The target is the probable GTP-binding protein EngB from Legionella pneumophila. Its site is formed mainly by two helical stretches, where hydrophobic side chains lie among charged and polar ones.

Target sequence: MPINLYSKAVFLKSAARVNQLPEDSGYEVAFAGRSNAGKSSALNCLTNNKNLARTSKTPGRTQLINLFSLDEQRRLVDLPGYGYAKVAMEVKLEWQKNLAHYLEARQCLRGLILLMDVRHPLKDLDQILVNWALHRELPVHILLTKADKLSRSEVKNAVLKVRQYYELAEHLVSVQAFSSVKKDGVEELISLLDRWYEWN

Starting minibinder, 81 residues in four helices: MYDIESLAFIMLIAIDAMEGYDNGEEMKKRGKQLKENADKVSDEEKERLKSLFEKLFNSEDTLKEFFEVFEEVEEIVKKYE

Folding the sequences together gives this model.
Amino acid sequence: MPINLYSKAVFLKSAARVNQLPEDSGYEVAFAGRSNAGKSSALNCLTNNKNLARTSKTPGRTQLINLFSLDEQRRLVDLPGYGYAKVAMEVKLEWQKNLAHYLEARQCLRGLILLMDVRHPLKDLDQILVNWALHRELPVHILLTKADKLSRSEVKNAVLKVRQYYELAEHLVSVQAFSSVKKDGVEELISLLDRWYEWN
Amino acid sequence: MYDIESLAFIMLIAIDAMEGYDNGEEMKKRGKQLKENADKVSDEEKERLKSLFEKLFNSEDTLKEFFEVFEEVEEIVKKYE
């Protein structure tokens, strides 16, 4: 059985702005997605820590960039969620500005885990983020979440449709189903992250 | 190193927050026009955009600085209509 290196994730810091991030070196992998895509649940599932991402669920005046250390050179990055329906426009603009700033400024970023609800994939900003990553030749792994809400055939069809949508970019874009409730897809995600973080 | 296409993506990410605002669809259109015409943006225009984005990223008044970026983008892309 593969070792889950992500269970050793510990809180490092929160940053409201990019200039508050640690030194831009080593390896970062960022998690992004709409506010209702299950990002906190996926992070808690991956790390075996139900409280790891709980602070990012507090809708306040500013949603922070949360960093978790894996080792001296490697960090998990929990980016602000997007698409909140019940938040003032100015607050959402601030959060999405900081999201965009992180993506552009951070040179140690090695890949993007982009969460989409399997029932409603490829919303407008989801596609903008994939296309941004493709422009920068950054790997993107699409995590189709809440797969337990659909039948197995419906999940399989959703995965195939998203893969086909990006088939000309398959060298950079990968897709899998995920269920934090059933803990389905965790090993595949771990295997992908092991490659992106270049352990050893 | 921002290139213009990257700046257009940044703008489009920020514009998504403004869904439902009166000019939101027009803003989205202008961001896409900047992306499509990135190869036509002059070095001087690029320098002005980069400066405005830096100001936006460091500002406490995000809405004000965002509209300054949008106005510059609009002025640039109108040349290609």
């Amino acid at each position: 059985m593969p070792i889950n290196l992500y269970s050793k994730a510990v809180f490092l810091k929160s940053a409201a702005r990019v200039n508050q991030l640690p030194e831009d070196s080593g390896y970062e992998v960022a998690f992004a997605g709409r506010s209702n895509a299950g990002k906190s649940s996926a992070l808690n599932c991956l790390t075996n820590n139900k409280n790891l991402a709980r602070t990012s669920k507090t809708p306040g005046r500013t949603q922070l960039i949360n960093l978790f250390s894996l080792d001296e050179q490697r960090r998990l990055v929990d980016l602000p969620g997007y698409g909140y329906a019940k938040v003032a426009m100015e607050v959402k603009l601030e959060w999405q500005k900081n999201l965009a700033h992180y993506l552009e400024a951070r040179q140690c970023l090695r890949g993007l885990i982009l969460l989409m609800d399997v029932r409603h994939p490829l919303k407008d900003l989801d596609q903008i983020l994939v296309n941004w990553a493709l422009h920068r030749e950054l790997p993107v792994h699409i995590l189709l979440t809440k797969a337990d809400k659909l039948s197995r055939s419906e999940v399989k069809n959703a995965v195939l449709k998203v893969r086909q949508y990006y088939e000309l970019a398959e060298h950079l874009v990968s897709v899998q189903a995920f269920s934090s409730v059933k803990k389905d897809g965790v090993e595949e995600l771990i295997s992908l992250l092991d490659r992106w973080y270049e352990w050893n | 190193m921002y290139d213009i296409e990257s700046l257009a993506f940044i703008m489009l990410i920020a514009i998504d927050a403004m869904e439902g605002y009166d000019n939101g669809e027009e803003m989205k259109k202008r961001g896409k026009q900047l992306k499509e015409n990135a190869d036509k943006v002059s070095d001087e225009e690029k320098e002005r955009l980069k400066s405005l984005f830096e100001k936006l990223f460091n500002s406490e008044d995000t809405l004000k600085e965002f509209f300054e970026v949008f106005e510059e983008v609009e002025e640039i892309v109108k040349k290609y209509e």

All structures and binding outcomes here are computed predictions, not measurements. Each variant makes several replacements in the parent, the best binder so far, and these carry forward only if the variant becomes the new parent.

Q: What happens with E5N/I13L/T62Y?

A: Binder Glu5 touches target His135, Ile13 nestles among target Gln96, Leu99, Ala100, Leu125 and Leu129, and Thr62 hydrogen-bonds to target Glu94 and Lys97. The variant is predicted to impair binding greatly. No reliable binding arrangement emerges. Leucine's different branching or tyrosine's bulk may spoil the fit, but their effects cannot be separated.

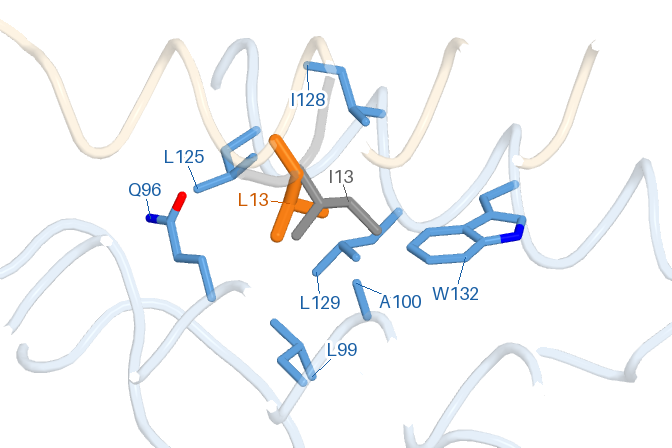
I13L, with the old side chain gray, the new one orange and target residues, including Leu99, Leu125 and Leu129, blue. Only one of the repeated predictions is pictured each time, with dashes for its possible hydrogen bonds; a bond that most other predictions lack is treated as absent in the text.

Q: How does D3H/S6K/F9M fare?

A: Binder Asp3 hydrogen-bonds to target His135, Ser6 grazes the site, and Phe9 lies against target Asn131, Trp132 and His135. This is expected to be a much weaker binder. His3 loses the hydrogen bond, though Lys6 gains a salt bridge to target Glu104. Met9 keeps the old neighbors, but a flexible chain may suit them less than a flat ring.

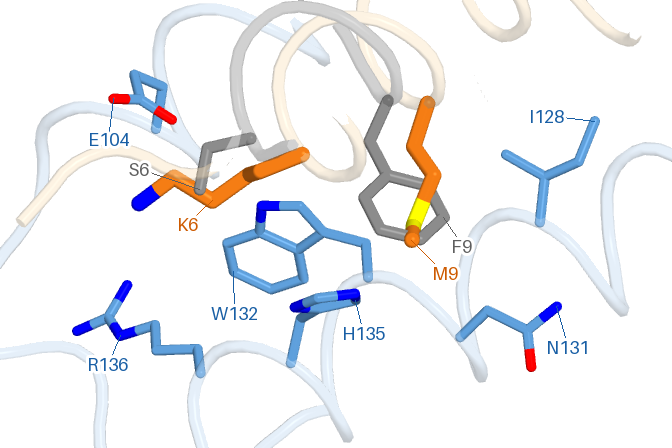
F9M and S6K with target Glu104, Asn131, Trp132 and His135.

Q: What does S6F/I10Y/I13K/F66V do?

A: Alongside the peripheral Ser6 and enclosed Ile13, this replaces binder Ile10, which touches target Ala100 and Glu104, and Phe66, which touches target Leu93. It is far inferior by the score. The binder shifts, bringing Phe6 and Tyr10 against target Trp132 and leaving Lys13 almost out of contact. The cost of burying a charge among leucines may contribute.

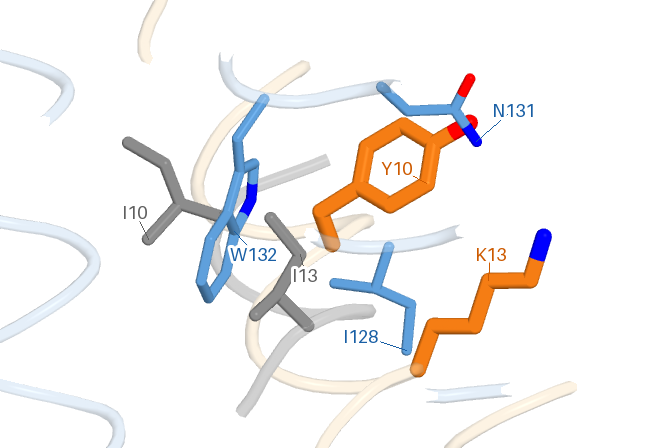
I13K and I10Y with target Ile128, Asn131 and Trp132, the old binder overlaid on the new pose.

Q: What about M11F/D43E/N58E/V69I?

A: Binder Asn58 brushes target Arg17, and the other three have no lasting target contact. The replacements are expected to hurt. Glu58 makes a backbone hydrogen bond to that arginine, while the others stay off the interface. The contacts offer no clear explanation.

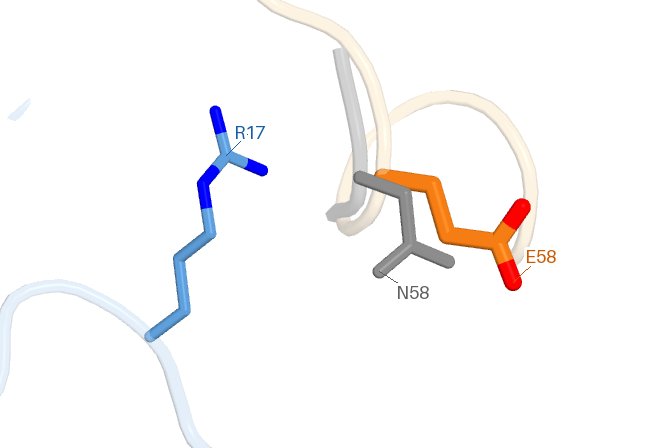
N58E with target Arg17.

Q: How does I13R/D16S/M18V compare with the parent?

A: Binder Ile13 sits in the target's leucine cluster, Asp16 hydrogen-bonds to target Gln96, and Met18 touches target Met89. The variant is predicted to diminish binding sharply. The binder cannot be placed with confidence, plausibly because long, charged arginine is ill suited to a hydrophobic hollow.

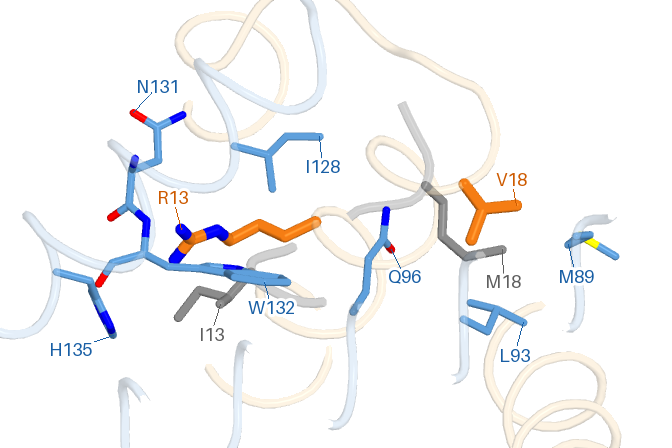
I13R and M18V with target Met89, Leu93, Gln96 and Trp132, the old binder overlaid on the new pose.

Q: What follows from Y2N/I13S/L56E?

A: Binder Tyr2 rests on target Glu104, Ile13 on the leucine cluster, and Leu56 on target Lys97. These replacements are expected to hurt badly. The modelled complex is too uncertain to read. All three trade hydrophobic surface for polarity, and serine probably leaves the hollow underfilled.

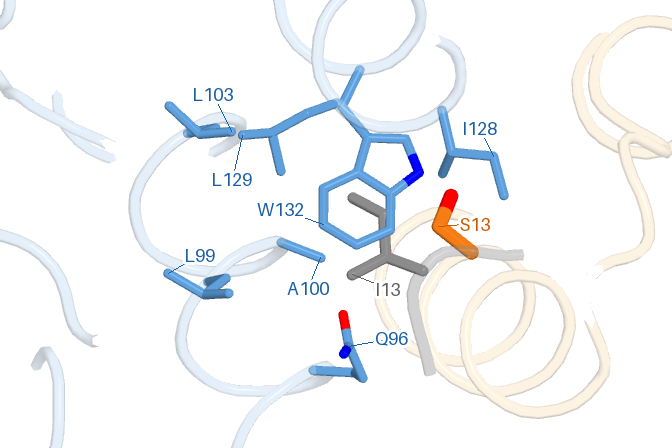
I13S with target Gln96, Leu99, Ala100 and Leu129.

Q: What is the effect of M18I/T62D/L63R?

A: Binder Met18 touches target Met89, Thr62 hydrogen-bonds to target Glu94 and Lys97, and Leu63 covers target Met89, Glu90 and Leu93. A much weaker binder is expected. Ile18 keeps its contact, and Asp62 and Arg63 form salt bridges with target Lys97 and Glu90, respectively. These ion pairs apparently do not repay the lost packing and hydrogen bonding.

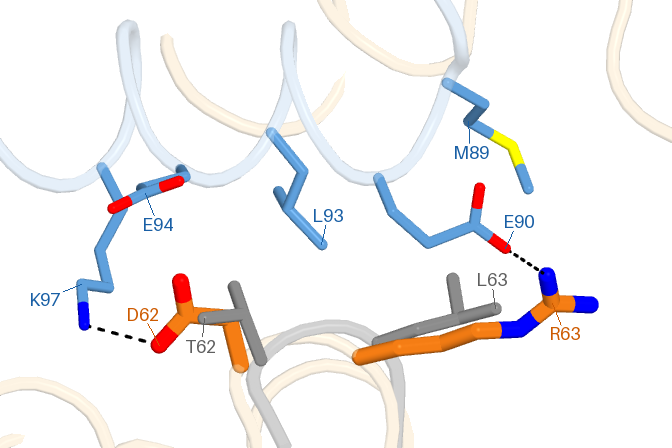
T62D and L63R with target Glu90, Leu93, Glu94 and Lys97.

Q: How does F9Y/A14V/E75K fare?

A: Binder Phe9 lies on target Asn131, Trp132 and His135, Ala14 skims target Leu93 and Gln96, and Glu75 is off the interface. The variant is predicted to improve binding and becomes the parent. Tyr9 preserves the ring contacts, Val14 also reaches lightly toward target Lys97 and Ala100, and binder Met18 gains target Leu93. Valine may fill spare room, though no single replacement can be credited.

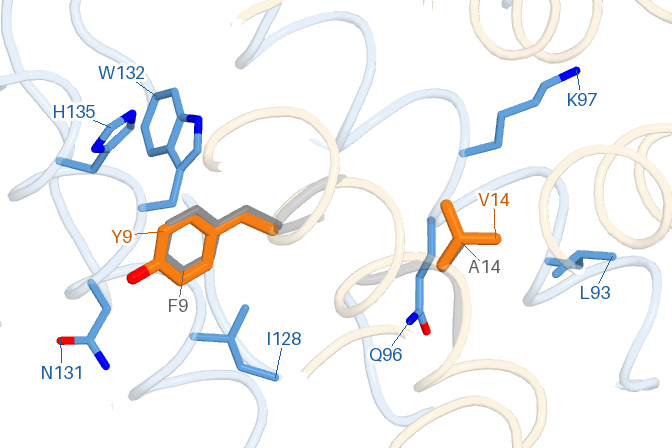
F9Y and A14V with target Leu93, Gln96, Trp132 and His135.

Q: What happens with M1K/E5Q/I10F/I13Y?

A: Binder Met1 and Ile10 touch target Glu104, Glu5 touches target His135, and Ile13 occupies the hollow. By the score, the variant is far inferior. Phe10 and Tyr13 both reach target Trp132, but binder Leu12 loses target Ile128 and Asp16 loses its bond to target Gln96. The larger rings may wedge the first helix out of its seat.

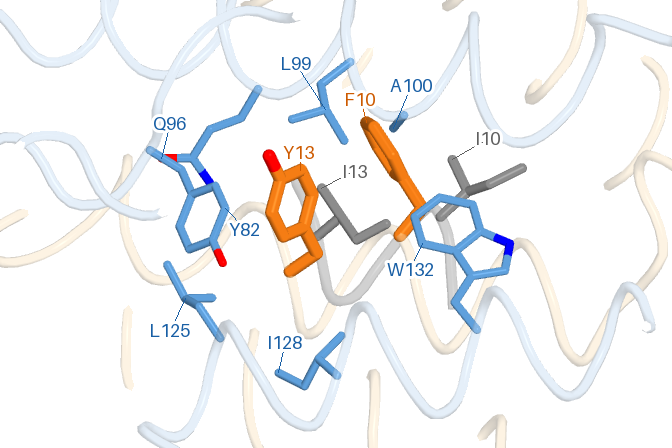
I13Y and I10F with target Tyr82, Gln96, Ala100 and Trp132.

Q: What does Y2L/Y9F/D16Q/N58D do?

A: Binder Tyr2 grazes target Glu104, Tyr9 lies by target Trp132, Asp16 bonds to target Gln96, and Asn58 has a backbone bond to target Arg17. The set is predicted to impair binding. Leu2 settles against the glutamate and positions 9 and 58 keep their contacts, while Gln16 loses the hydrogen bond. Binder Glu19 also nears target Asp124, so repulsion may play a part.

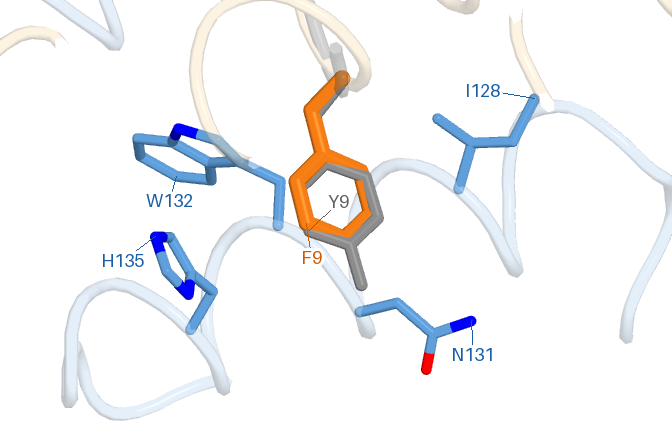
Y9F with target Ile128, Asn131, Trp132 and His135.

Q: What about D3N/D16H/L63M?

A: Binder Asp3 and Asp16 hydrogen-bond to target His135 and Gln96, respectively, and Leu63 touches target Met89 and Leu93. Predicted binding is about the same, so the parent stays. Asn3 keeps its bond and Met63 preserves the hydrophobic cover. His16 gives up its bond and leans on target Asp124 and Leu125, suggesting that this bond is dispensable.

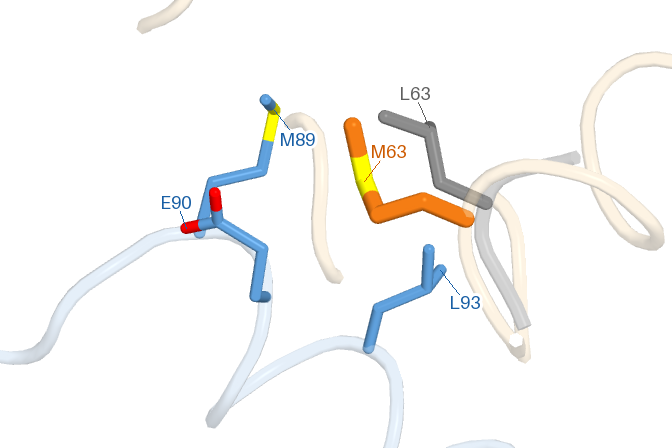
L63M with target Met89, Glu90 and Leu93.

Q: How does Y2M/E47Q/E60D compare with the parent?

A: Binder Tyr2 only brushes target Glu104, and neither Glu47 nor Glu60 holds a target contact. The replacements are expected to help slightly, and this becomes the parent. Met2 rests against target Glu104, while binder Tyr21 gains a hydrogen bond to the backbone of target Met89 and Phe66 regains target Leu93. The gain may reflect a subtly closer fit overall.

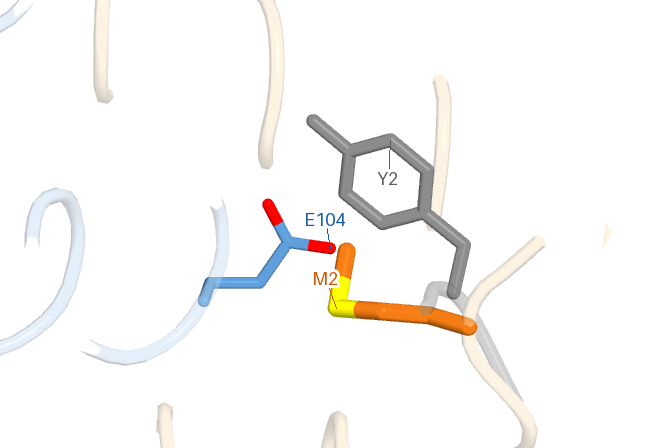
Y2M with target Glu104.

Q: What follows from I4V/E5G/D16N?

A: Binder Ile4 is off the interface, Glu5 touches target His135, and Asp16 meets target Gln96 and Leu125. Expected binding hardly changes, and the parent is kept. Gly5 nearly loses contact, and Asn16 retains only the leucine. Neither acidic side chain seems essential.

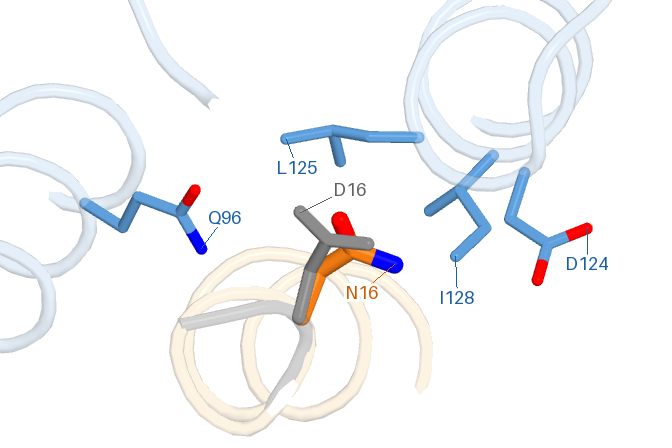
D16N with target Gln96, Asp124, Leu125 and Ile128.

Q: What is the effect of E5G/Y9F/S42T?

A: Binder Glu5 and Tyr9 share target His135, while Ser42 has no stable target contact. The variant is about level by the score and is not carried forward. Gly5 again makes little contact, and Phe9 keeps the same partners as tyrosine. The ring therefore seems to matter more than its hydroxyl.

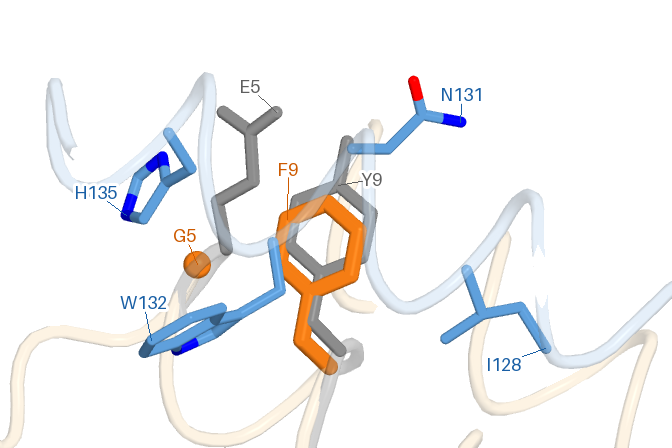
Y9F and E5G with target Asn131, Trp132 and His135.

Q: What happens with E5K/N23D/F53L/I76V?

A: Of these binder residues, only Glu5 steadily touches the target, at His135. The variant is predicted to boost binding slightly and becomes the parent. Lys5 keeps that contact despite the reversed charge, and binder Ala17 gains a backbone hydrogen bond to target Lys92. The contacts do not show which replacement is responsible.

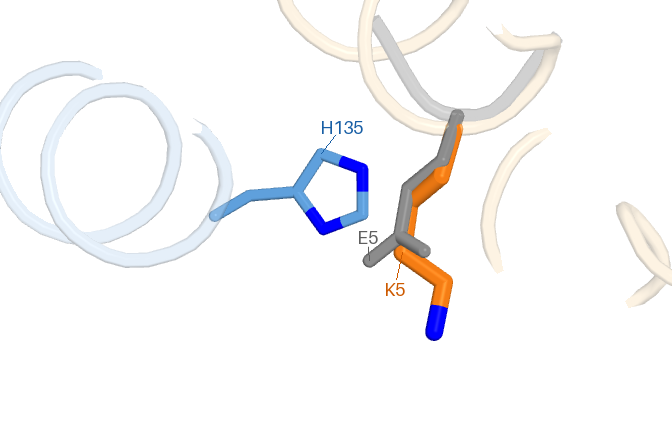
E5K with target His135.

Q: How does M1S/I15A/F57L fare?

A: Binder Met1 and Ile15 have no lasting target contact in this parent, whereas Phe57 spans target Lys97, Ala100, His101 and Glu104. Little change in binding is predicted, and the parent stands. Leu57 holds only the histidine, adding a backbone bond to it, and binder Ser6 switches its hydrogen bond from target His135 to Trp132. A smaller hydrophobic residue appears adequate at position 57.

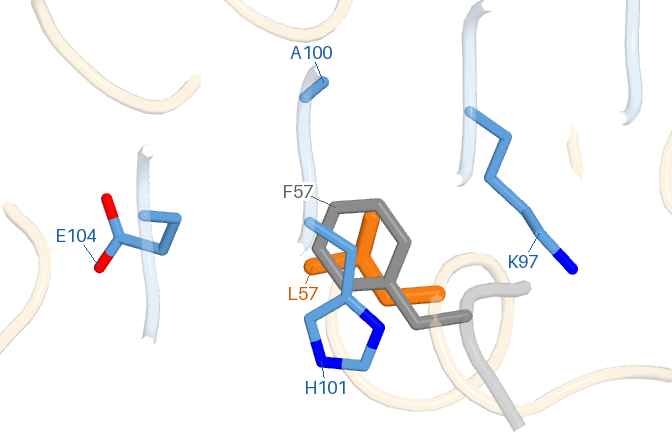
F57L with target Lys97, Ala100, His101 and Glu104.

Q: What does Y9N/D16W/E19Y/F57N do?

A: Binder Tyr9 and Phe57 cover the patches around target Trp132 and His101, Asp16 bonds to target Gln96, and Glu19 has a backbone bond to target Lys92. The result is expected to be a far weaker binder. No dependable pose is found. Exchanging two rings for small amides probably removes important packing, and tryptophan may crowd position 16.

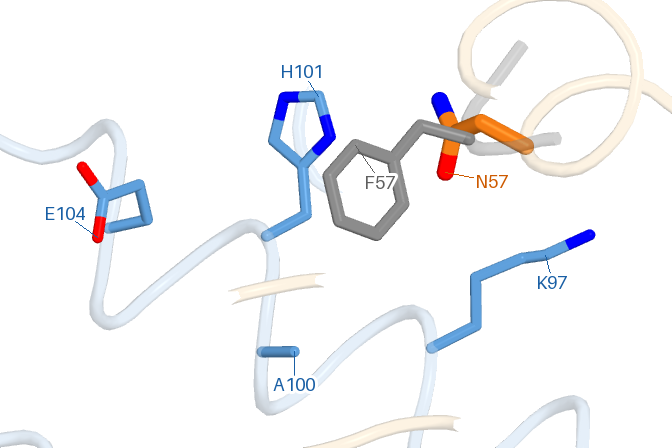
F57N with target Lys97, Ala100, His101 and Glu104.

Q: What about I15A/K28L/N58A?

A: Binder Ile15 is off the interface, Lys28 forms a salt bridge with target Asp124, and Asn58 has a backbone bond to target Arg17. Predicted binding is essentially unchanged, and the parent remains. Ala58 keeps the backbone bond, which needs no particular side chain. Leu28 loses the salt bridge, suggesting that it contributes little.

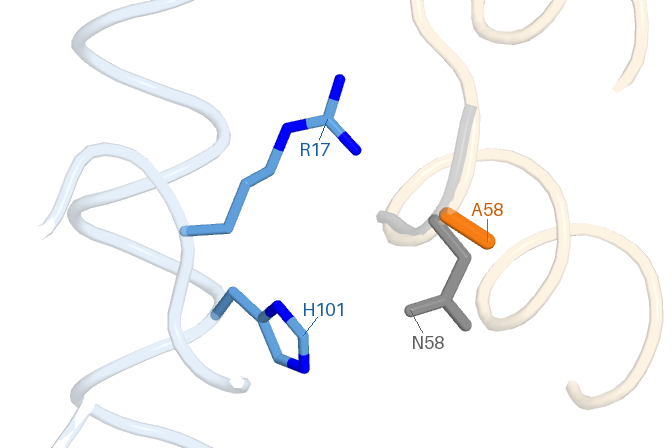
N58A with target Arg17 and His101.

The best design overall carries Y2M/E5K/F9Y/A14V/N23D/E47Q/F53L/E60D/E75K/I76V. It is expected to be a much stronger binder than the start, and its interface is predicted with confidence.

Final sequence: MMDIKSLAYIMLIVIDAMEGYDDGEEMKKRGKQLKENADKVSDEEKQRLKSLLEKLFNSDDTLKEFFEVFEEVEKVVKKYE

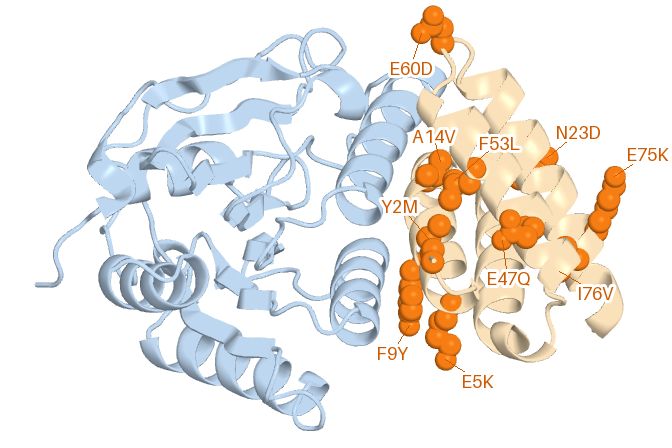
The whole final complex, with the target pale blue, the binder pale orange and side chains that differ from the start as orange spheres.

The predictions favor a binder whose first helix presents a closely fitted hydrophobic face. That means Ile13 among target Leu99, Leu125 and Leu129, Ile10 by target Ala100 and Leu103, and phenylalanine or tyrosine at position 9 against target Trp132 and His135. In support, they favor phenylalanine or leucine at binder position 57, Thr62 bonding to target Glu94 and Lys97, and leucine or methionine at position 63 beside target Met89. Binder positions 5 and 28 appear more forgiving, and position 16 accepts aspartate, asparagine or histidine.

The replacements all come in groups, so each of these preferences is an inference. The most consistent warning concerns binder Ile13: every variant that replaces it, even with leucine, is predicted to bind far more weakly. The predictions also argue against rings at position 10, losing the ring at position 9, and trading the packing and hydrogen bonds of positions 62 and 63 for salt bridges.